An aspartate on a short helix marks one end of the site considered here, on an IrrE N-terminal-like domain-containing protein from Chloroflexota. Nearby lie a strand carrying a tyrosine and a proline, and the loops beyond it. The binder is a nanobody, numbered sequentially rather than by an antibody scheme. Every structure and outcome below is a computer prediction, untested by experiment.

Target sequence: MVNPRLKSEKILADLQYNFQDFTIDHFIKWIGELKSRRILSYPLNMSAGLFGAWLTDDEEPNEYIFYRADVPPMHQIHIQLHELAHFLLGHPTLHITRELLAAALRGEGELPFNELARLRSTLKPEDSRSIREVESEILASVIQEQIIRHSQLDQLTRGISSDKNIANYLKDLGMI

Starting nanobody: EVQLVESGGGLVQAGGSLRLSCVASGITISDHTMAWYRQPPGNERDWVATIVYDHAQYADSVKGRFTVSRDNAKNTLYLQMNSLEPEDTATYYCWDQSRNIWGQGTLVTVSS

Predicted starting complex, target first:
Amino acid sequence: MVNPRLKSEKILADLQYNFQDFTIDHFIKWIGELKSRRILSYPLNMSAGLFGAWLTDDEEPNEYIFYRADVPPMHQIHIQLHELAHFLLGHPTLHITRELLAAALRGEGELPFNELARLRSTLKPEDSRSIREVESEILASVIQEQIIRHSQLDQLTRGISSDKNIANYLKDLGMI
Amino acid sequence: EVQLVESGGGLVQAGGSLRLSCVASGITISDHTMAWYRQPPGNERDWVATIVYDHAQYADSVKGRFTVSRDNAKNTLYLQMNSLEPEDTATYYCWDQSRNIWGQGTLVTVSS
């Protein structure tokens, strides 16, 4: 049986992405080019407990990522990775019209979060996330590990080596 | 080198207005996701507004009073702040999400 982490590592390897000087915007553009899709990421105000969604345009080859904007920047990046992971894993999603998209961006319409959750949760225990949500978290986490690893290694290789305490700390965390 | 420099902060009375600028150098920001954050004294940094493509999104606390905009010819991000309240007192930072860089901040003090 395929280990979920190994599946995620294979997906990431197949992207052939260079994580040097990572930004979420460049990563999204890379994936869009690779998949022949226009991927657009929008910040939104969201109700408590809602963090993000991935929806597909009903007419154009566009993918829309929405993320909760009132959380710290690293959390915003993780939300986008999580939703992008749904796309990369080929999970089911809903189509959105341009009218609903425009209304949501104006703050006048609600995205179909409940319907999306039901679509992705075919056998959901009451107190646990669906298998698809777990898969997306694993892939997002694998990607985020690469982001952090390359950021820390870049700092060390640029000659911040005079601080041996920092280097030992990073080794203790397993980050080098 | 790449940097963002905020300016336009200062002391203003409640009900007043200020316009903050964030000038980018070493990069072109015209198609970047850019944001304003603020950090009230002794508190965490809070999201204020984000501009992406031709769309802007605002925190509920500033919606209708603040406007984020971008002048591509000047490679500058703006925050127009109207109807200022003492609760708007903070250091304001610009952030370029596309490059993950921050400015050093500009202080806004709103007196009652």
């Amino acid at each position: 049986m395929v280990n979920p982490r190994l599946k995620s590592e294979k997906i990431l390897a197949d992207l052939q992405y260079n994580f040097q000087d990572f930004t979420i915007d460049h990563f999204i553009k890379w994936i869009g080019e690779l998949k022949s899709r226009r991927i657009l990421s929008y910040p939104l105000n969201m109700s408590a407990g809602l963090f993000g969604a991935w929806l597909t345009d009903d007419e154009e080859p566009n993918e829309y990522i929405f993320y909760r904007a009132d959380v710290p920047p690293m959390h915003q990046i993780h939300i986008q990775l999580h939703e992008l992971a749904h796309f990369l894993l080929g999970h089911p999603t809903l189509h959105i019209t341009r009218e609903l998209l425009a209304a949501a961006l104006r703050g006048e319409g609600e995205l179909p979060f409940n319907e999306l959750a039901r679509l992705r949760s075919t056998l959901k225990p009451e107190d646990s996330r669906s298998i698809r949500e777990v898969e997306s978290e694993i892939l997002a986490s694998v990607i985020q590990e690469q982001i952090i690893r390359h950021s820390q290694l870049d700092q060390l290789t640029r000659g911040i080596s005079s601080d041996k305490n920092i280097a030992n700390y990073l080794k203790d965390l397993g980050m080098i | 080198e790449v940097q963002l420099v905020e300016s336009g902060g200062g002391l203003v009375q409640a009900g007043g207005s200020l316009r903050l600028s964030c000038v980018a150098s070493g990069i072109t920001i015209s198609d970047h996701t850019m944001a304003w954050y603020r950090q009230p004294p002794g508190n965490e940094r809070d999201w204020v507004a984000t501009i992406v493509y031709d769309h802007a999104q605002y925190a509920d606390s500033v919606k209708g009073r603040f406007t984020v905009s971008r002048d591509n010819a000047k490679n500058t991000l703006y925050l127009q702040m109207n109807s200022l309240e003492p609760e708007d007192t903070a250091t304001y930072y610009c952030w370029d999400q596309s490059r993950n860089i921050w400015g050093q901040g500009t202080l806004v003090t709103v007196s009652s």

In the starting model, the binder's Thr33 (CDR1), Gln97 and Ser98 (CDR3) hydrogen-bond to that aspartate, the target's Asp25. CDR2 lies along the target from Leu40 to Asn45, while the binder's Tyr37, Trp95 and Trp102 gather around target Pro73. Each mutant is built on the best design so far and compared with it.

## Mutant 1: D31G and T50P

The binder's Asp31, in CDR1, has no lasting target contact, and Thr50, in CDR2, rests against target Pro43. The predicted consequence of these swaps is greatly weakened binding.

The model cannot place the mutant reliably. Glycine may loosen CDR1 and proline may distort the CDR2 backbone, but their effects cannot be separated.

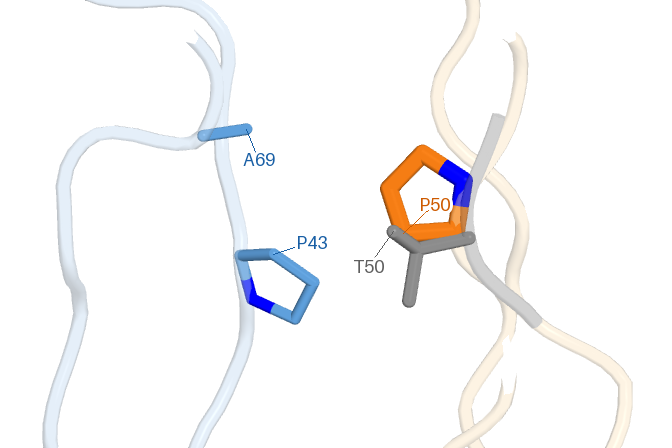
T50P near target Pro43 and Ala69, with the old side chain gray, the new one orange and target residues blue. The close-ups each come from a single predicted structure, whose polar contacts are dashed; some don't hold up in repeat predictions, and the text doesn't count them.

## Mutant 2: D31W and Y53V

Alongside the swap at Asp31, this mutant replaces CDR2's Tyr53, which lies against target Leu40 and Tyr42 and hydrogen-bonds to the Ser41 backbone. The computed effect on binding is strongly negative.

No dependable pose emerges. Valine lacks tyrosine's reach and hydroxyl, though the bulky Trp31 could also be responsible.

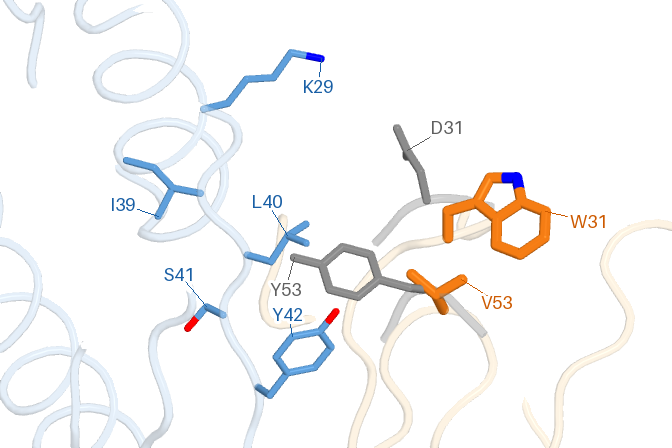
Y53V and D31W with target Lys29 and the stretch from Ile39 to Tyr42.

## Mutant 3: Y53W and R99S

Tyr53 gives up its place on the target strand to tryptophan, and CDR3's Arg99, which only grazes target Thr23, becomes serine. The model's verdict is a badly impaired binder.

Ser99 still grazes Thr23, but Trp53 finds no steady contact, suggesting that an aromatic ring alone is not enough. The binder's Gln57 also moves its backbone-directed hydrogen bond from target Pro43 to Asn45. Either swap could contribute to the loss.

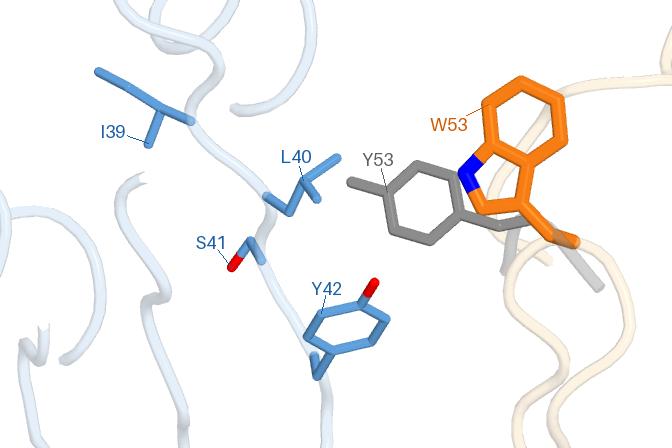
Y53W beside target Ile39, Leu40, Ser41 and Tyr42.

## Mutant 4: V52E and Q57V

In CDR2, Val52 touches target Pro43, while Gln57 lies against Pro43 and Leu44 and hydrogen-bonds to the Pro43 backbone. Predicted affinity for the target worsens sharply.

Val57 keeps the packing without the hydrogen bond, and Glu52 merely brushes the strand. The binder's Tyr53 lets go of Leu40 and Ser41, and Thr33 of Asp25. A charge may be unwelcome beside the nonpolar Pro43, although this pair does not isolate it.

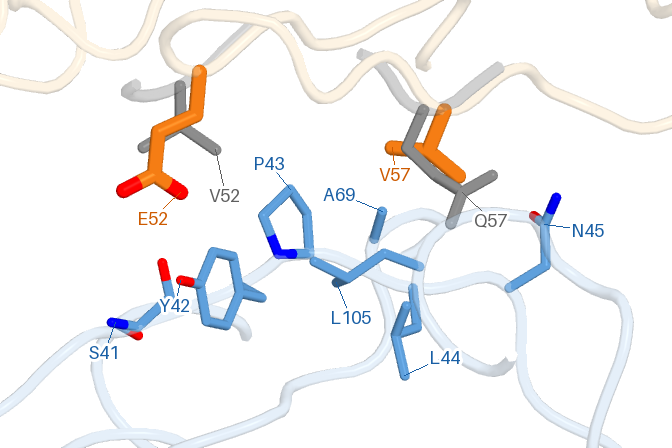
Q57V and V52E with target Ser41 to Asn45, Ala69 and Leu105.

## Mutant 5: S98N

CDR3's Ser98 nestles against target Asp25 and hydrogen-bonds to it, while its backbone bonds to Thr23. With S98N introduced, modelled affinity falls steeply.

Asn98 still bonds to Asp25 but loses Thr23. The binder's Thr33 and Tyr53 lose their hydrogen bonds too, and Gln57 changes partners. Even a modestly larger side chain seems to shift how the nanobody sits.

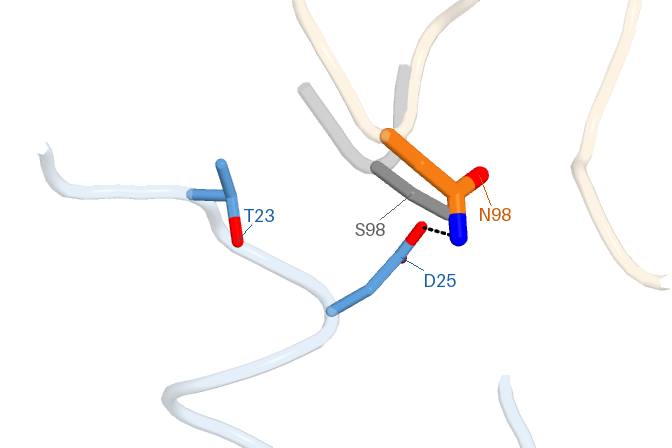
S98N beside target Thr23 and Asp25.

## Mutant 6: T50R and N100P

The binder's Thr50 sits against target Pro43, and Asn100, in CDR3, makes only glancing contact with Thr23. Together, T50R and N100P give a much worse predicted binder.

Its position on the target is uncertain. A long, charged arginine may not fit beside Pro43, or proline may bend CDR3 out of shape.

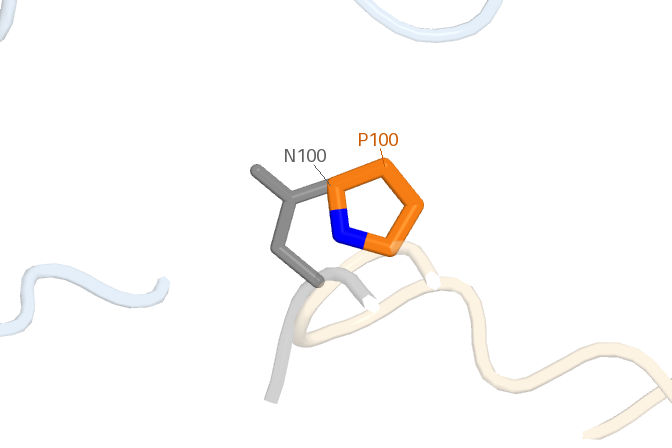
N100P, with no target residue close enough to be drawn.

## Mutant 7: D31L

Here Asp31, the CDR1 residue without a steady partner, changes alone. The expected consequence is much weaker binding.

The model finds no trustworthy pose, and direct contacts do not explain why. Aspartate might support the loop's shape or attract the nearby target Lys29 from a distance. Either would fit all three replacements tried here, so losing Asp31 could account for mutants 1 and 2 as well.

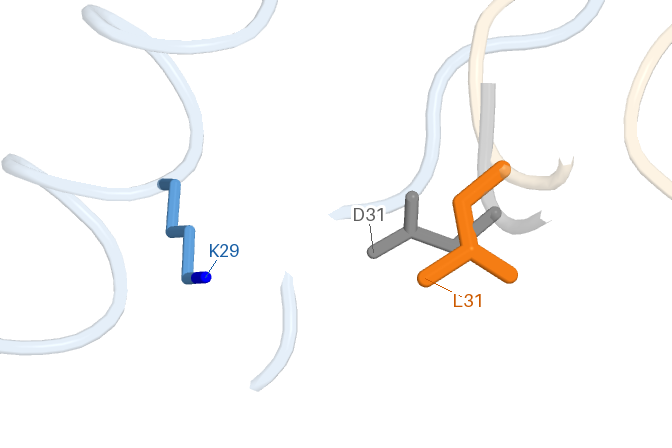
D31L near target Lys29.

## Mutant 8: T50F and H55N

Both swaps are in CDR2, where Thr50 meets target Pro43 and His55 lies against Tyr42 and Leu105. Their predicted effect on binding is heavily negative.

Phe50 reaches Ala69 as well as Pro43, but Asn55 hardly meets its former partners. Other contacts rearrange, with the binder's Tyr37 leaving Pro73 and Thr33 leaving Asp25. The added bulk may displace the binder, or the lost histidine ring may matter more.

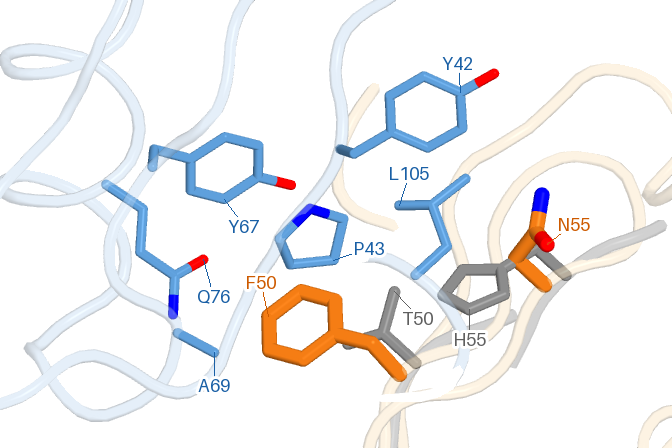
H55N and T50F with target Tyr42, Pro43, Tyr67, Ala69, Gln76 and Leu105.

## Mutant 9: R99L

Arg99 of CDR3, which just skims target Thr23, is now swapped alone. The computed verdict is a severely impaired binder.

Leu99 skims Thr23 in the same way, so local contacts offer no explanation. Farther off, the binder's Tyr53 loses Leu40 and Ser41, and Thr33 loses Asp25. Arginine may help through its charge or by shaping CDR3, which would also fit the serine in mutant 3.

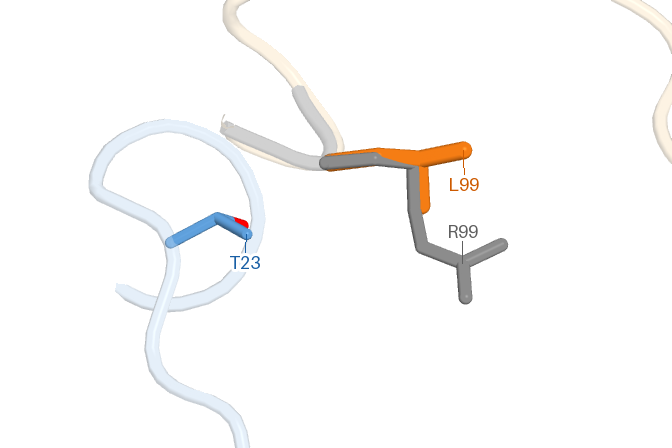
R99L near target Thr23.

## Mutant 10: Y53R and Q97N

Tyr53 holds the target strand, while CDR3's Gln97 touches target Ile24 and hydrogen-bonds to Asp25. With both swapped, expected affinity worsens greatly.

No reliable complex is predicted. Arginine may be a poor substitute for a ring against Leu40 and Tyr42, and asparagine may be too short to do the work of Gln97.

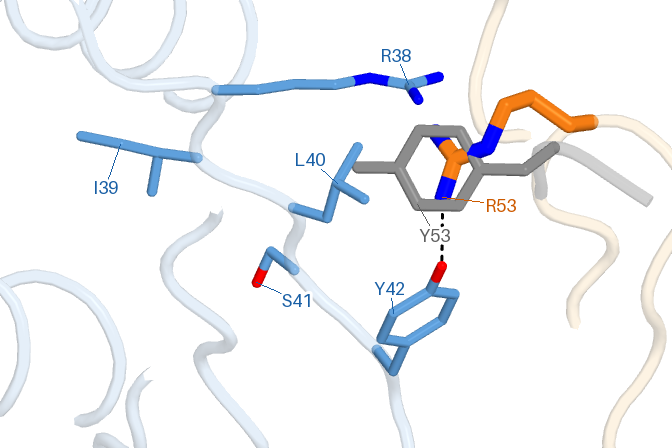
Y53R beside target Arg38, Ile39, Leu40, Ser41 and Tyr42.

## Mutant 11: V52A

This swap trims the binder's Val52, which leans on target Pro43. With V52A introduced, predicted affinity holds about steady.

Ala52 still touches Pro43, so a small nonpolar group appears sufficient. The hydrogen bond from binder Thr33 to Asp25 disappears, suggesting that its loss alone does not explain the earlier declines. The swap is not carried forward, and the starting nanobody remains the best design so far.

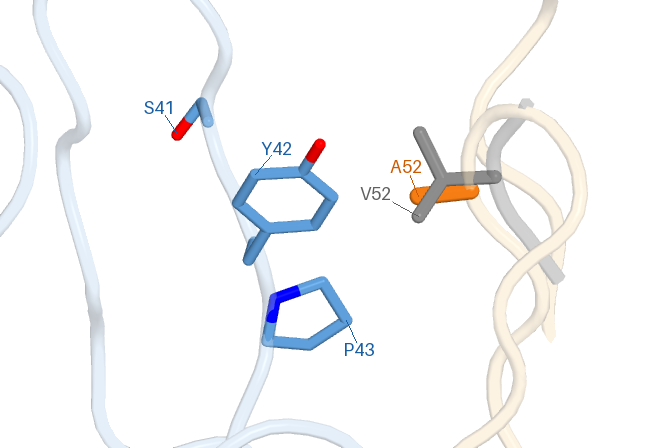
V52A beside target Ser41, Tyr42 and Pro43.

## Mutant 12: Q57L and Y58N

The binder's Gln57 covers target Pro43 and Leu44 and bonds to the Pro43 backbone, while Tyr58 uses its own backbone to bond to Asn45. Q57L with Y58N makes a better predicted binder.

Leu57 gives up the hydrogen bond but lies along Pro43, Leu44 and Asn45, and Asn58 keeps the backbone bond. Leucine plausibly suits this largely nonpolar patch. Valine, tried with V52E, is shorter and does not reach Asn45. Neither swap can be credited alone, and both enter the best design so far.

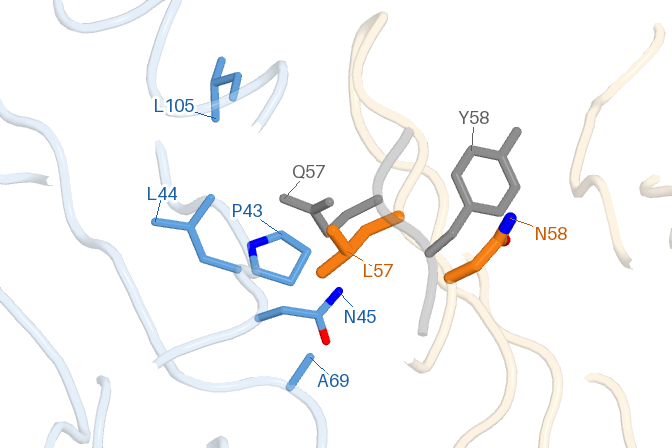
Q57L and Y58N with target Pro43, Leu44, Asn45, Ala69 and Leu105.

## Mutant 13: T33Y

In CDR1, Thr33 offers a hydrogen bond to target Asp25. The modelled consequence of T33Y is greatly weakened binding.

Tyr33 presses against Asp25 and Ser41 and bonds to the Ser41 backbone, but the binder's Ser98 loses its backbone bond to Thr23. The large ring probably crowds this corner, outweighing its new contacts.

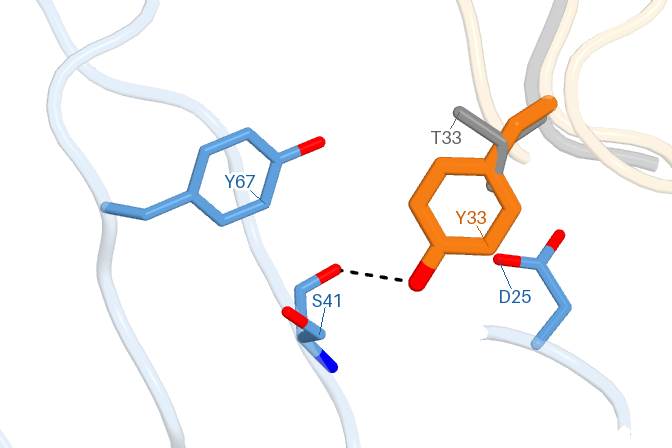
T33Y with target Asp25, Ser41 and Tyr67.

## Mutant 14: Q97P

In the best design so far, Gln97 rests against target Ile24 and Asp25 and hydrogen-bonds to the latter. The predicted effect of Q97P on binding is strongly negative.

The nanobody docks differently, with the Pro97 backbone bonding to target Gln144. Proline cannot donate a hydrogen bond and restricts the backbone, so it likely undoes the hold of CDR3 on Asp25.

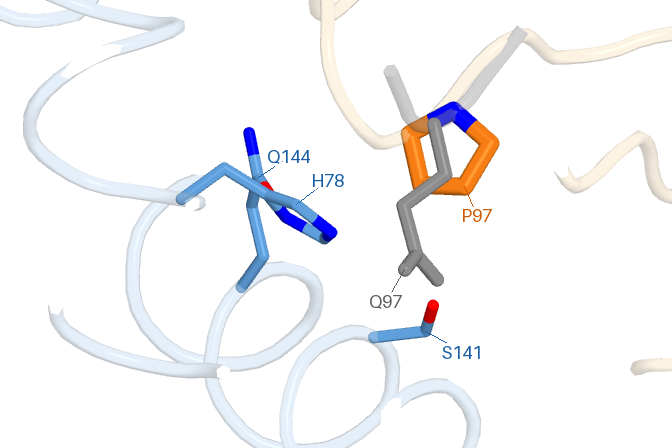
Q97P near target His78, Ser141 and Gln144, with the old binder laid onto the new pose.

## Mutant 15: S98H

Histidine replaces Ser98, the binder's small link to target Thr23 and Asp25. The model's verdict is a markedly impaired binder.

The His98 backbone bonds to Thr23 and Asp25, but the residue now leans on and bonds to target His26 instead of nestling against Asp25. Binder Thr33 also loses Asp25. As with asparagine, a larger side chain seems unable to copy serine's close fit.

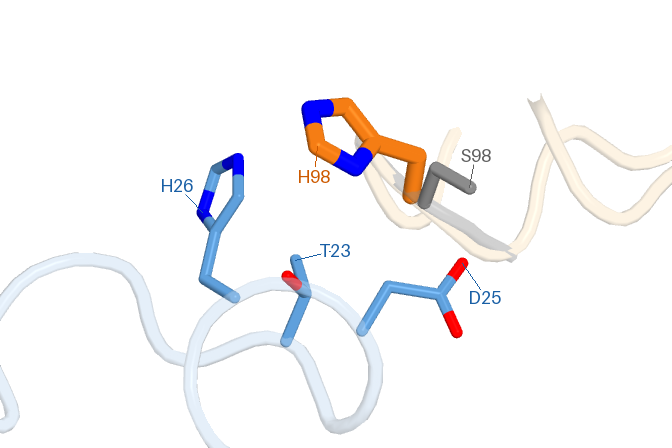
S98H with target Thr23, Asp25 and His26.

## Mutant 16: N58E

Asn58, carried forward in CDR2, bonds to target Asn45 through its backbone. With N58E, computed affinity for the target improves.

Glu58 keeps that bond, and the binder's Asp60, already hydrogen-bonded to Asn45, now also settles against it. The glutamate side chain has no partner of its own, so the gain may be indirect, through charge or local shape. The best design so far now carries Leu57 and Glu58.

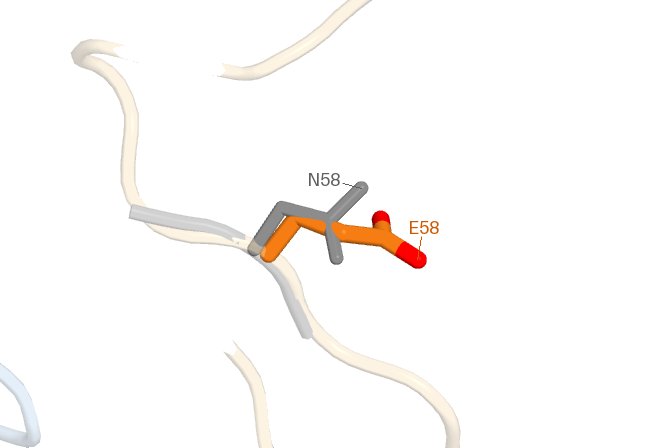
N58E, with no target residue near enough to be drawn.

## Mutant 17: T33L and S98L

The binder's Thr33 and Ser98 both hydrogen-bond to target Asp25. With leucine at both positions, predicted affinity falls sharply.

The model no longer settles on a pose. Replacing both hydroxyls with bulkier hydrocarbon probably leaves the charged aspartate poorly accommodated.

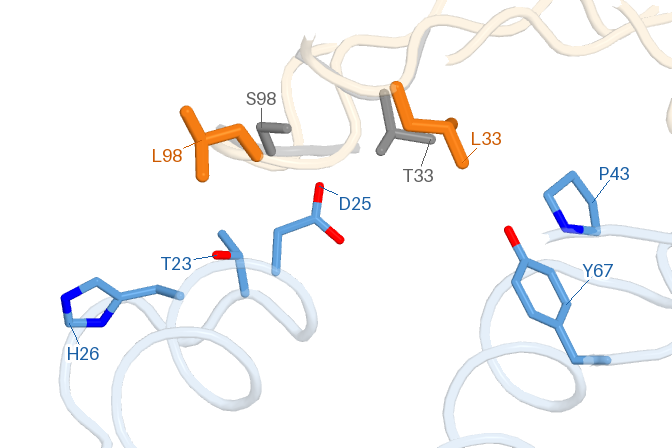
S98L and T33L, laid onto the earlier design's pose, with target Thr23, Asp25, His26, Pro43 and Tyr67.

## Mutant 18: Y53N and S98K

These swaps alter Tyr53, on the target strand, and Ser98, beside target Asp25. The pair yields a far worse predicted binder.

Its placement is unreliable. Lysine could in principle pair with Asp25, but it may be too long here, as the other swaps at 98 suggest. Asparagine also removes the ring that meets Leu40 and Tyr42.

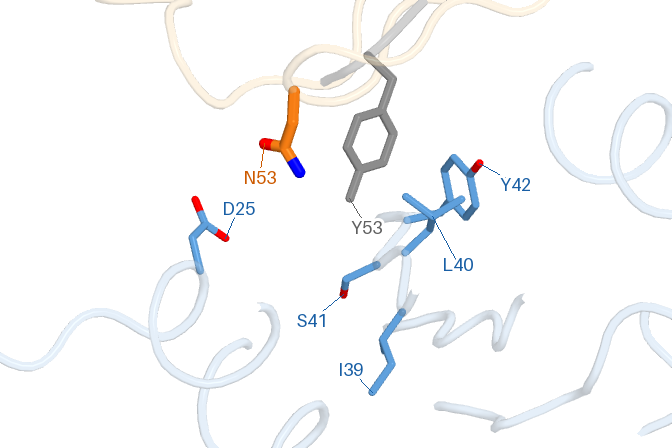
Y53N with target Asp25 and Ile39 to Tyr42.

## The resulting design

The best design overall is mutant 16, which differs from the start by Q57L and Y58E. It is predicted to bind far better than the starting nanobody, and its interface is modelled with confidence.

Final nanobody: EVQLVESGGGLVQAGGSLRLSCVASGITISDHTMAWYRQPPGNERDWVATIVYDHALEADSVKGRFTVSRDNAKNTLYLQMNSLEPEDTATYYCWDQSRNIWGQGTLVTVSS

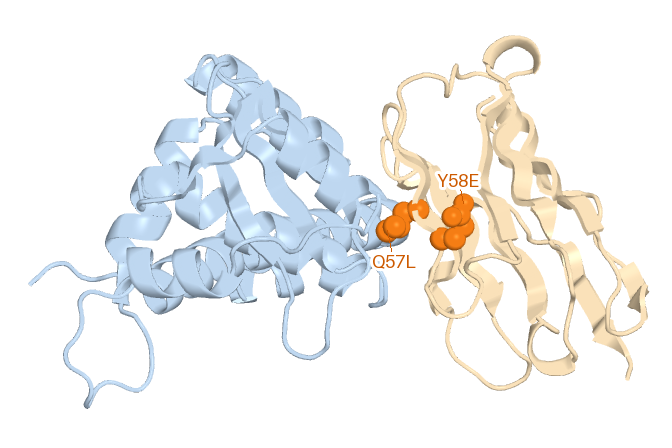
The whole final complex, with the target pale blue, the binder pale orange and the side chains that differ from the start as orange spheres.

## What this target wants

Around target Asp25, the predictions favor small hydroxyl side chains at binder positions 33 and 98, with glutamine at 97. Along the target strand they favor keeping Tyr53 and His55 against Tyr42, threonine at 50 and a small nonpolar residue at 52, although the swaps at 50, 53 and 55 all come paired with others.

The favored changes lie near target Pro43 to Asn45: leucine at binder position 57 for nonpolar packing, and glutamate at 58, whose backbone joins Asp60 in holding Asn45. The binder's Tyr37, Trp95 and Trp102 around Pro73, and Trp47 against Ala69 and Asp70, complete the modelled interface but are never varied.

The predictions argue against extra bulk beside Asp25 and against proline at 97. They also favor keeping the binder's Asp31 and Arg99, which hardly meet the target yet cannot be swapped for leucine without a large predicted loss.